# Designing a minibinder for CorC

The target is the bacterial magnesium and cobalt efflux protein CorC.

Target sequence: MSSSSGEIEDEYDEEEDIDFRQLSRHTWTVRALASIEDFNDAFDTHFSDEEVDTIGGLVMQAFGHLPARGESIDIDGYQFKVAMADSRRIIQVHVKLPDDAPQPKLEE

Starting binder, 67 residues: PLSYIESYEPFMSERTRKIFRKFLEKWRANPGLSEKEEVIEFLKETEGKNVSPFLRNLFSSYLKKLQ

All structures and binding effects here come from computation, not from measurement.

## Helices 4 and 1 of the binder

N57, in the binder's helix 4, rests against target G64. Does N57->H do anything to binding at all?

Prediction: Yes, it weakens it. The mutant cannot be placed on the target with confidence. A rigid imidazole ring may fit poorly so close to the target's backbone. The starting design remains the template, the best design so far and the basis of each new mutant.

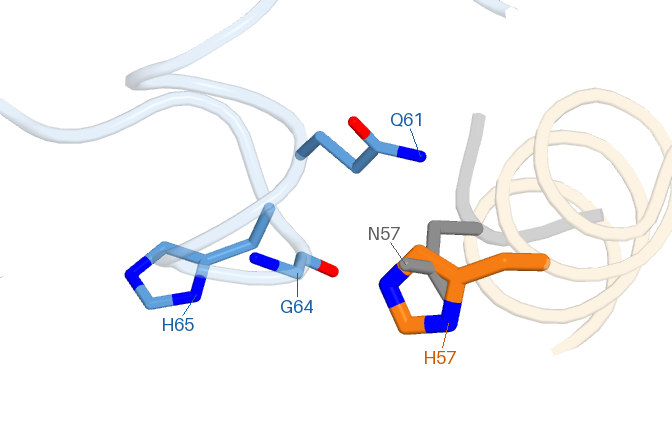
N57->H near target Q61, G64 and H65, with the old side chain gray, the new one orange and target residues blue. These views use one predicted model apiece and draw its polar contacts as dashes; the text follows the consensus of the predictions, so the two can differ.

In binder helix 1, Y4 only grazes target L66, S87 and R88, while P10 grazes target L33, D53, T54 and R89. What is the binding outcome of Y4->F/P10->V?

Prediction: An improvement. F4 packs against target L66 and R88, and V10 against target L33. Binder R15 gains a salt bridge to target E51, while binder Y8 loses its hydrogen bond to the target's R89 backbone. Firmer nonpolar contact with two leucines probably helps, though neither mutation can be credited alone. This mutant becomes the template.

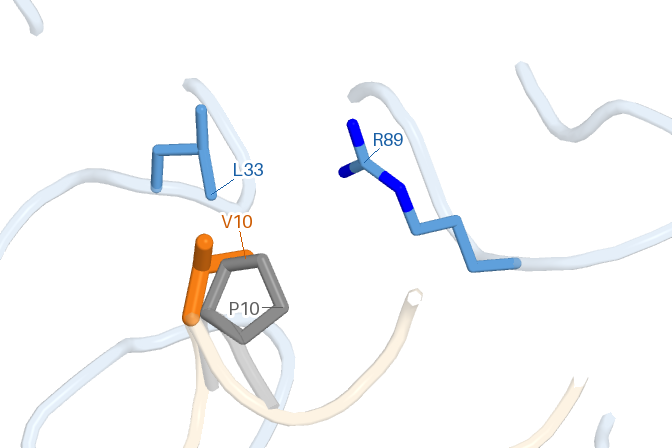
P10->V with target L33 and R89.

## The binder's loop and its neighbours

Binder S7 lies against target R88. S13, in the loop after helix 1, hydrogen-bonds to the backbone of target E50 and E51 and nestles against E51 and V52. Which direction does binding move with S7->R/S13->L?

Prediction: Sharply downward, with no reliable bound structure. Leucine adds bulk and removes a hydrogen-bonding hydroxyl, while arginine brings positive charge toward target R88. Either could be responsible, and neither is kept.

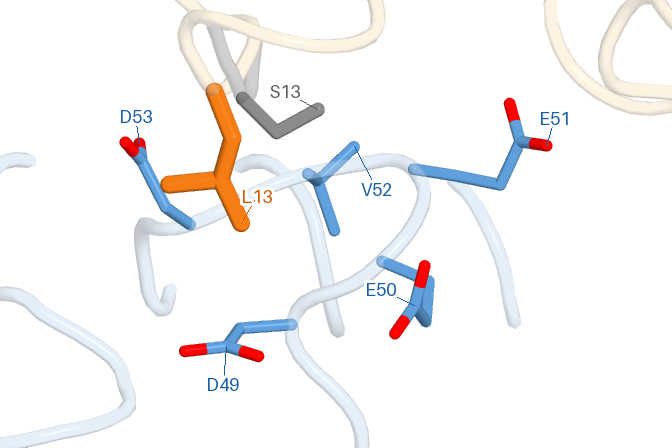
S13->L, laid onto the template's pose, with target residues D49 through D53.

Binder F11 packs against target A32, L33, G56, G57 and R89, and its backbone hydrogen-bonds to target D53 and T54. Does F11->M affect binding?

Prediction: Yes, it weakens it. M11 keeps the D53 bond and touches target T54, G56 and G57, but loses the T54 bond and the packing on A32, L33 and R89. Binder F54 gains contact with target E51, and the R15 salt bridge disappears. A slim, flexible chain probably covers this site less well than a flat ring. F11 stays.

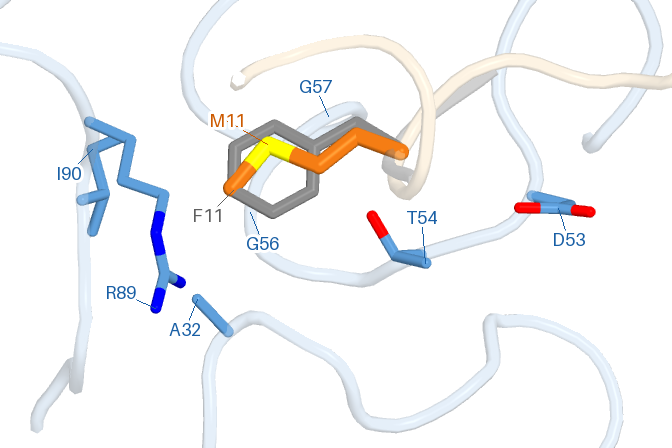
F11->M among target A32, D53, T54, G56, G57 and R89.

R15, in binder helix 2, forms the salt bridge to target E51. What is the binding outcome of R15->H?

Prediction: No meaningful shift. H15 merely brushes target E50, and the backbone of binder F54 gains a hydrogen bond to target E51. The salt bridge seems dispensable, perhaps because water competes for such charges. The template keeps R15.

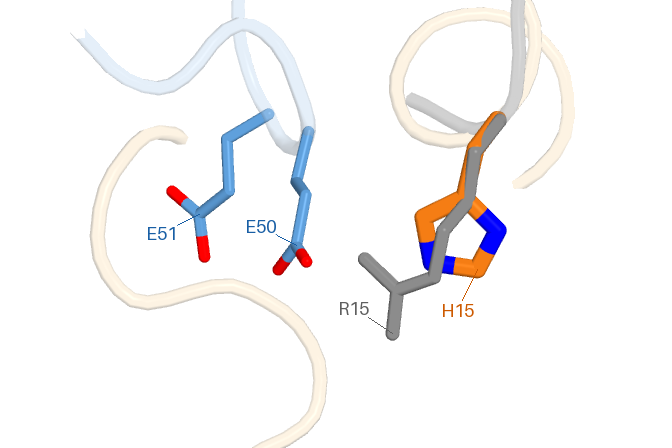
R15->H beside target E50 and E51.

## Around the target's G56 to L66 stretch

In the current template, binder N57 makes only light contact with target G64. Which way does binding move with N57->P?

Prediction: Nowhere; it stays flat. P57 packs against G64, and binder S61 gains a hydrogen bond to the target's L66 backbone. Compact proline seems to fit where histidine may not have, but the added contacts bring no evident benefit. N57 stays.

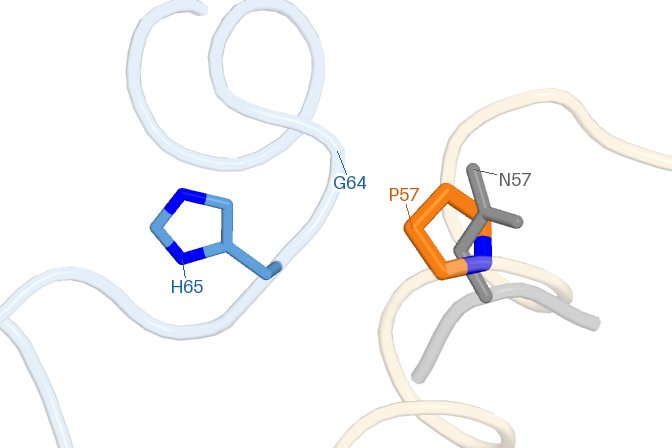
N57->P beside target G64 and H65.

Binder F11 covers the patch around target L33 and G56, and binder S13 bonds to the target's E50 and E51 backbone. Does F11->E/S13->G do anything to binding?

Prediction: Yes, it weakens it greatly, and the binder's placement becomes uncertain. Glutamate puts a charge on a largely nonpolar patch, while glycine removes the hydroxyl and may loosen the loop. Their effects cannot be separated, and the template is unchanged.

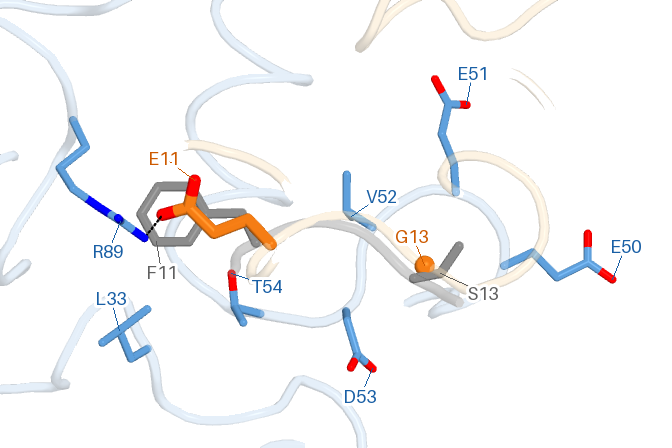
F11->E/S13->G with target L33, E50 through T54, and R89.

Binder Y8 packs against target M60, L66, R88 and R89 and hydrogen-bonds to the R88 backbone. What is the binding outcome of Y8->F?

Prediction: No meaningful shift. F8 retains all the packing but loses the hydrogen bond. At target E51, a backbone bond from binder F54 appears and the R15 salt bridge goes. With a ring in this position, the hydroxyl seems to add little. Y8 stays.

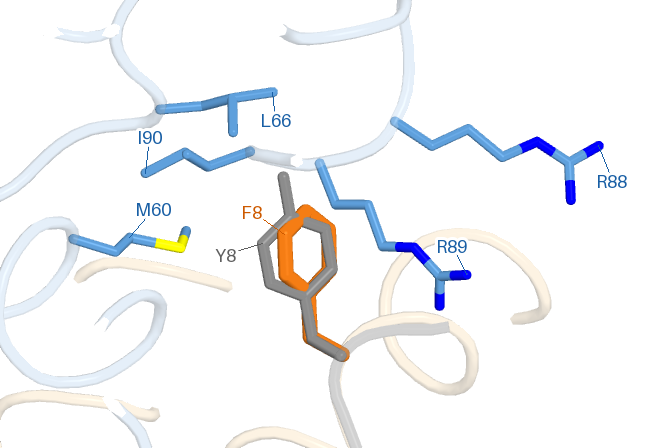
Y8->F among target M60, L66, R88 and R89.

F54, in binder helix 4, lies across target V52, M60 and Q61. Which direction does binding move with F54->L?

Prediction: Downward. L54 touches target E51 and M60 and bonds to E51 through its backbone, but no longer packs on V52 or Q61. The R15 salt bridge is also lost. Leucine is probably too small to span this surface, and F54 stays.

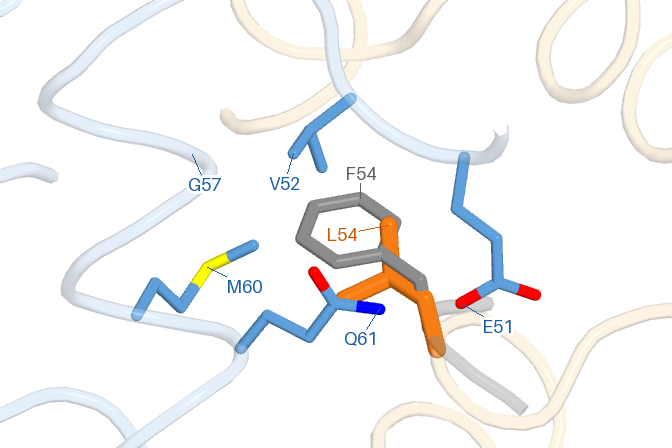
F54->L with target E51, V52, M60 and Q61.

Does F54->Y, which adds a hydroxyl to the ring lying on target V52, M60 and Q61, change binding?

Prediction: Yes, it weakens it. Y54 keeps that packing and gains a backbone bond to target E51, while the R15 salt bridge goes. These contacts do not explain the decline. One possibility is that the hydroxyl is partly buried without a partner. F54 again stays.

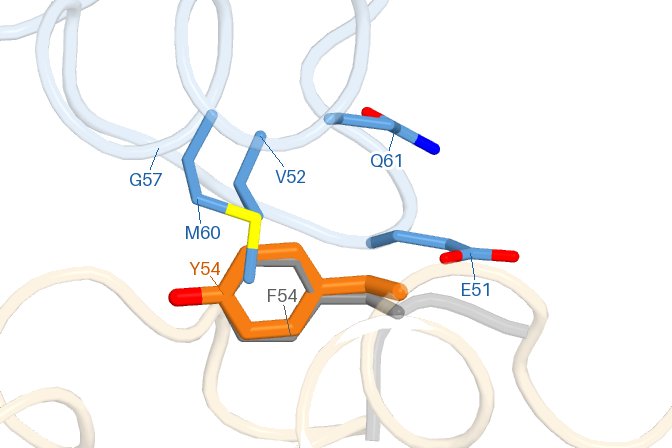
F54->Y with target E51, V52, M60 and Q61.

## Along the target's E50 to T54 loop

Binder S13 sits tightly against target E51 and V52, bonding to the E50 and E51 backbone. What is the binding outcome of S13->K?

Prediction: A large reduction, with no dependable model of the complex. Lysine might seem suited to an acidic loop, but this site apparently needs a small side chain that can bond to backbone at close range. Here the loss traces to position 13 alone, and serine is retained.

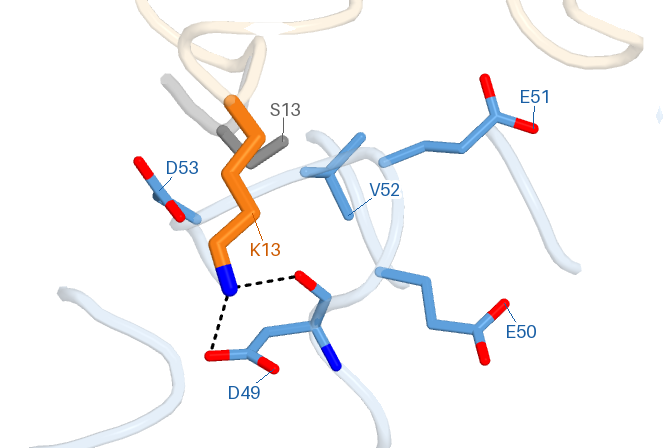
S13->K beside target residues D49 through D53.

Binder F11 provides both ring packing and backbone bonds to target D53 and T54, while neighbouring M12 only skims target E51, V52 and D53. Which way does binding move with F11->P/M12->V?

Prediction: Steeply downward, and no bound arrangement is convincing. Proline removes the aromatic ring and the backbone NH, and branched valine may further distort the loop. The share of each is unknown, and both are dropped.

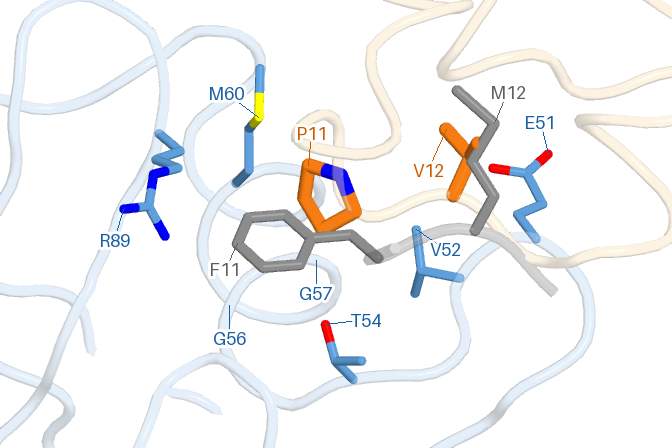
F11->P/M12->V with target E51, V52, T54, G56, G57, M60 and R89.

The ring of binder F11 reaches from target A32 and L33 to G56, G57 and R89. Does F11->Q alter binding?

Prediction: Yes, it weakens it, leaving the pose in doubt. Glutamine can still make backbone bonds, but its polar amide is probably a poor cover for this patch. Together with the methionine result, this suggests that the ring itself matters. F11 stays.

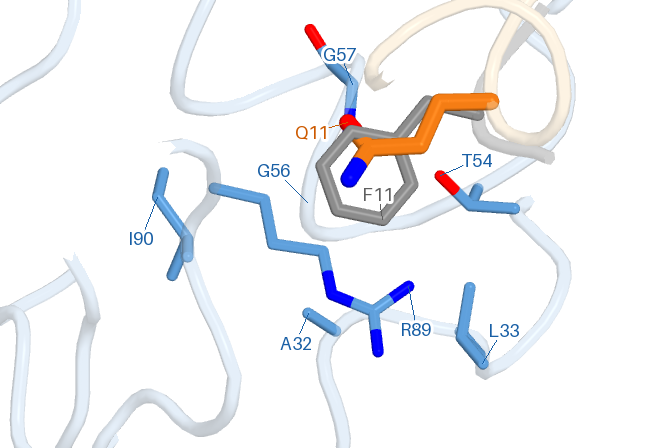
F11->Q among target A32, L33, T54, G56, G57 and R89.

## Helix 4 and the E51 contacts

Binder F54 spans target V52, M60 and Q61. What is the binding outcome of F54->W?

Prediction: No meaningful shift. W54 keeps those contacts, adds packing on target E51 and G57, and hydrogen-bonds to E51 and the G57 backbone. The R15 salt bridge is lost. The site seems to accept a larger ring, perhaps because its polar NH finds a partner. With no clear gain, the template keeps F54.

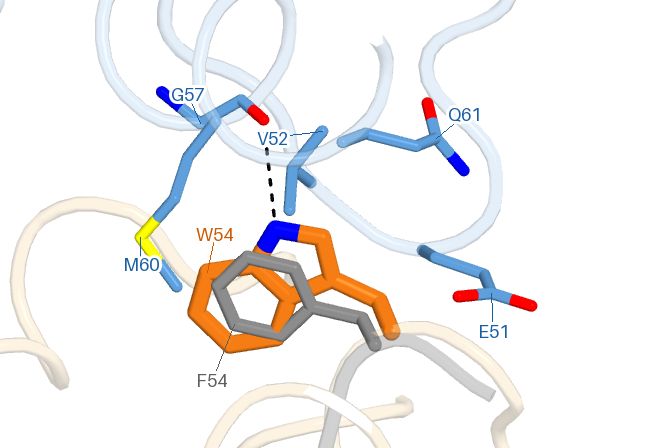
F54->W with target E51, V52, G57, M60 and Q61.

At the start of binder helix 4, P53 leans on target E51, next to F54 on target V52, M60 and Q61. Which direction does binding move with P53->K/F54->T?

Prediction: Far downward, with no trustworthy pose. Threonine is much smaller than the ring it replaces, and losing proline may unsettle the start of the helix. Either or both could matter, and neither is carried forward.

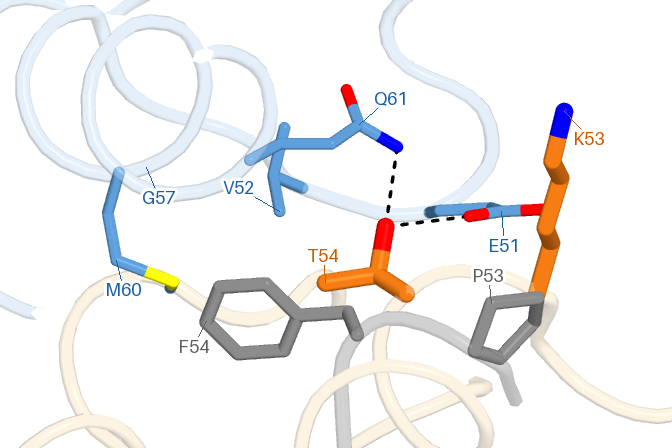
P53->K/F54->T with target E51, V52, G57, M60 and Q61.

Binder N57 sits just within reach of target G64. Does N57->S do anything to binding?

Prediction: Not really, it is neutral. S57 packs against G64 and hydrogen-bonds to its backbone. As with proline, a small residue seems to be accommodated without the extra contact paying off. N57 stays.

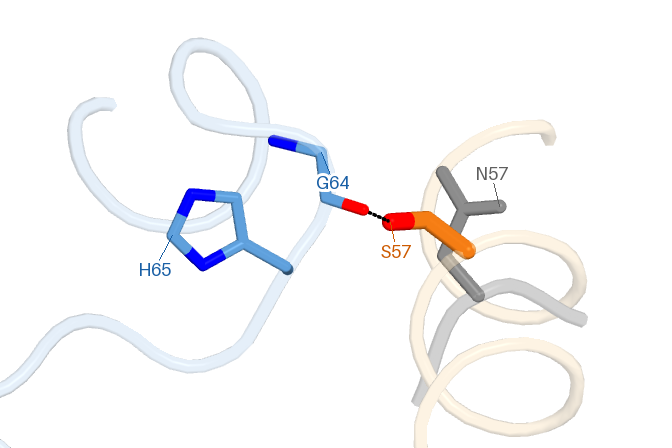
N57->S beside target G64 and H65.

T16 in binder helix 2 hydrogen-bonds to target E51, including its backbone, and S52 in the binder loop before helix 4 bonds to the same glutamate. What is the binding outcome of T16->R/S52->P?

Prediction: A severe reduction, and the complex cannot be modelled with confidence. Two small hydroxyl partners of E51 vanish together, and arginine evidently does not compensate. Crowding or a changed loop shape could also contribute. The template keeps both residues.

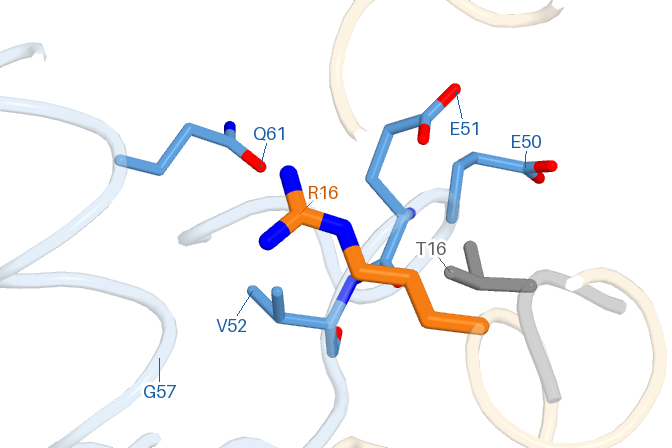
T16->R, laid onto the template's pose, with target E50, E51, V52, G57 and Q61.

## Helix 1 beside target R88

Binder Y8 touches target M60, L66, R88 and R89, with a hydrogen bond to the R88 backbone. Which way does binding move with Y8->Q?

Prediction: Upward. Q8 keeps the M60 contact and the R88 backbone bond, although the other packing and the R15 salt bridge are lost. Contacts alone do not explain the gain. Glutamine may make that bond with less crowding than tyrosine, whereas phenylalanine kept the bulk and gave up the bond. This mutant becomes the template.

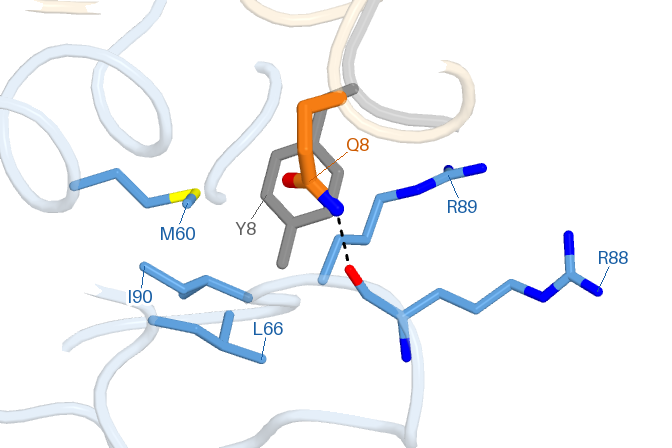
Y8->Q among target M60, L66, R88 and R89.

S3, near the start of binder helix 1, has only glancing contact with target R88. Does S3->P affect binding?

Prediction: Yes, it strengthens it greatly. P3 makes no persistent target contact, and binder P53 stops packing on target E51, so the interface offers no direct explanation. Proline is often well suited to the first turn of a helix and may steady the binder's shape. The mutation is kept.

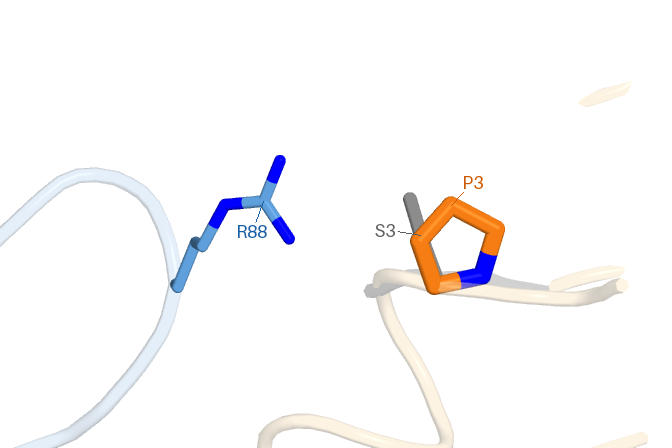
S3->P near target R88.

## What CorC wants from a binder

The best design carries S3->P/Y4->F/Y8->Q/P10->V. It is predicted to bind far better than the starting design, with a confidently modelled interface.

Final sequence: PLPFIESQEVFMSERTRKIFRKFLEKWRANPGLSEKEEVIEFLKETEGKNVSPFLRNLFSSYLKKLQ

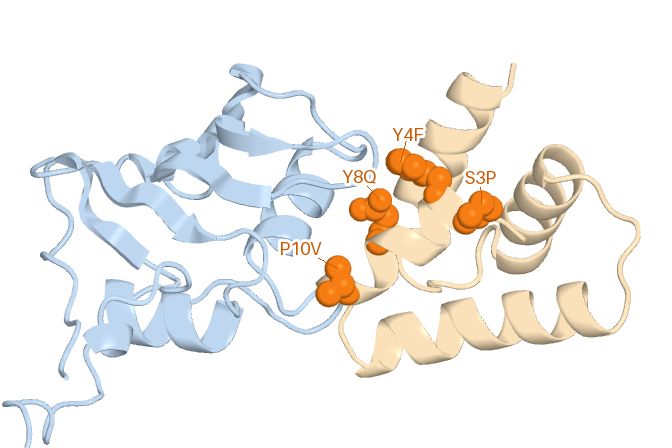
The whole final complex, with the target pale blue, the binder pale orange and the side chains that differ from the start as orange spheres.

The predictions favor two aromatic anchors. Binder position 11 suits phenylalanine, which covers target A32, L33, G56, G57 and nearby residues while its backbone bonds to D53 and T54. Binder position 54 suits phenylalanine or tryptophan over target V52, M60 and Q61.

Around target E51, they favor small hydroxyl residues: binder S13, T16 and S52, with the evidence clearest for S13. The salt bridge from binder R15 appears optional.

Along helix 1, they favor nonpolar F4 and V10, tested only together, against target L66, R88 and L33. They also favor glutamine at binder position 8, bonding to the target's R88 backbone, and proline at position 3, probably for its effect on the binder itself.

Binder position 57 tolerates asparagine, serine or proline. The choices predicted to weaken binding are histidine there, methionine or glutamine at 11, lysine at 13, and leucine or tyrosine at 54.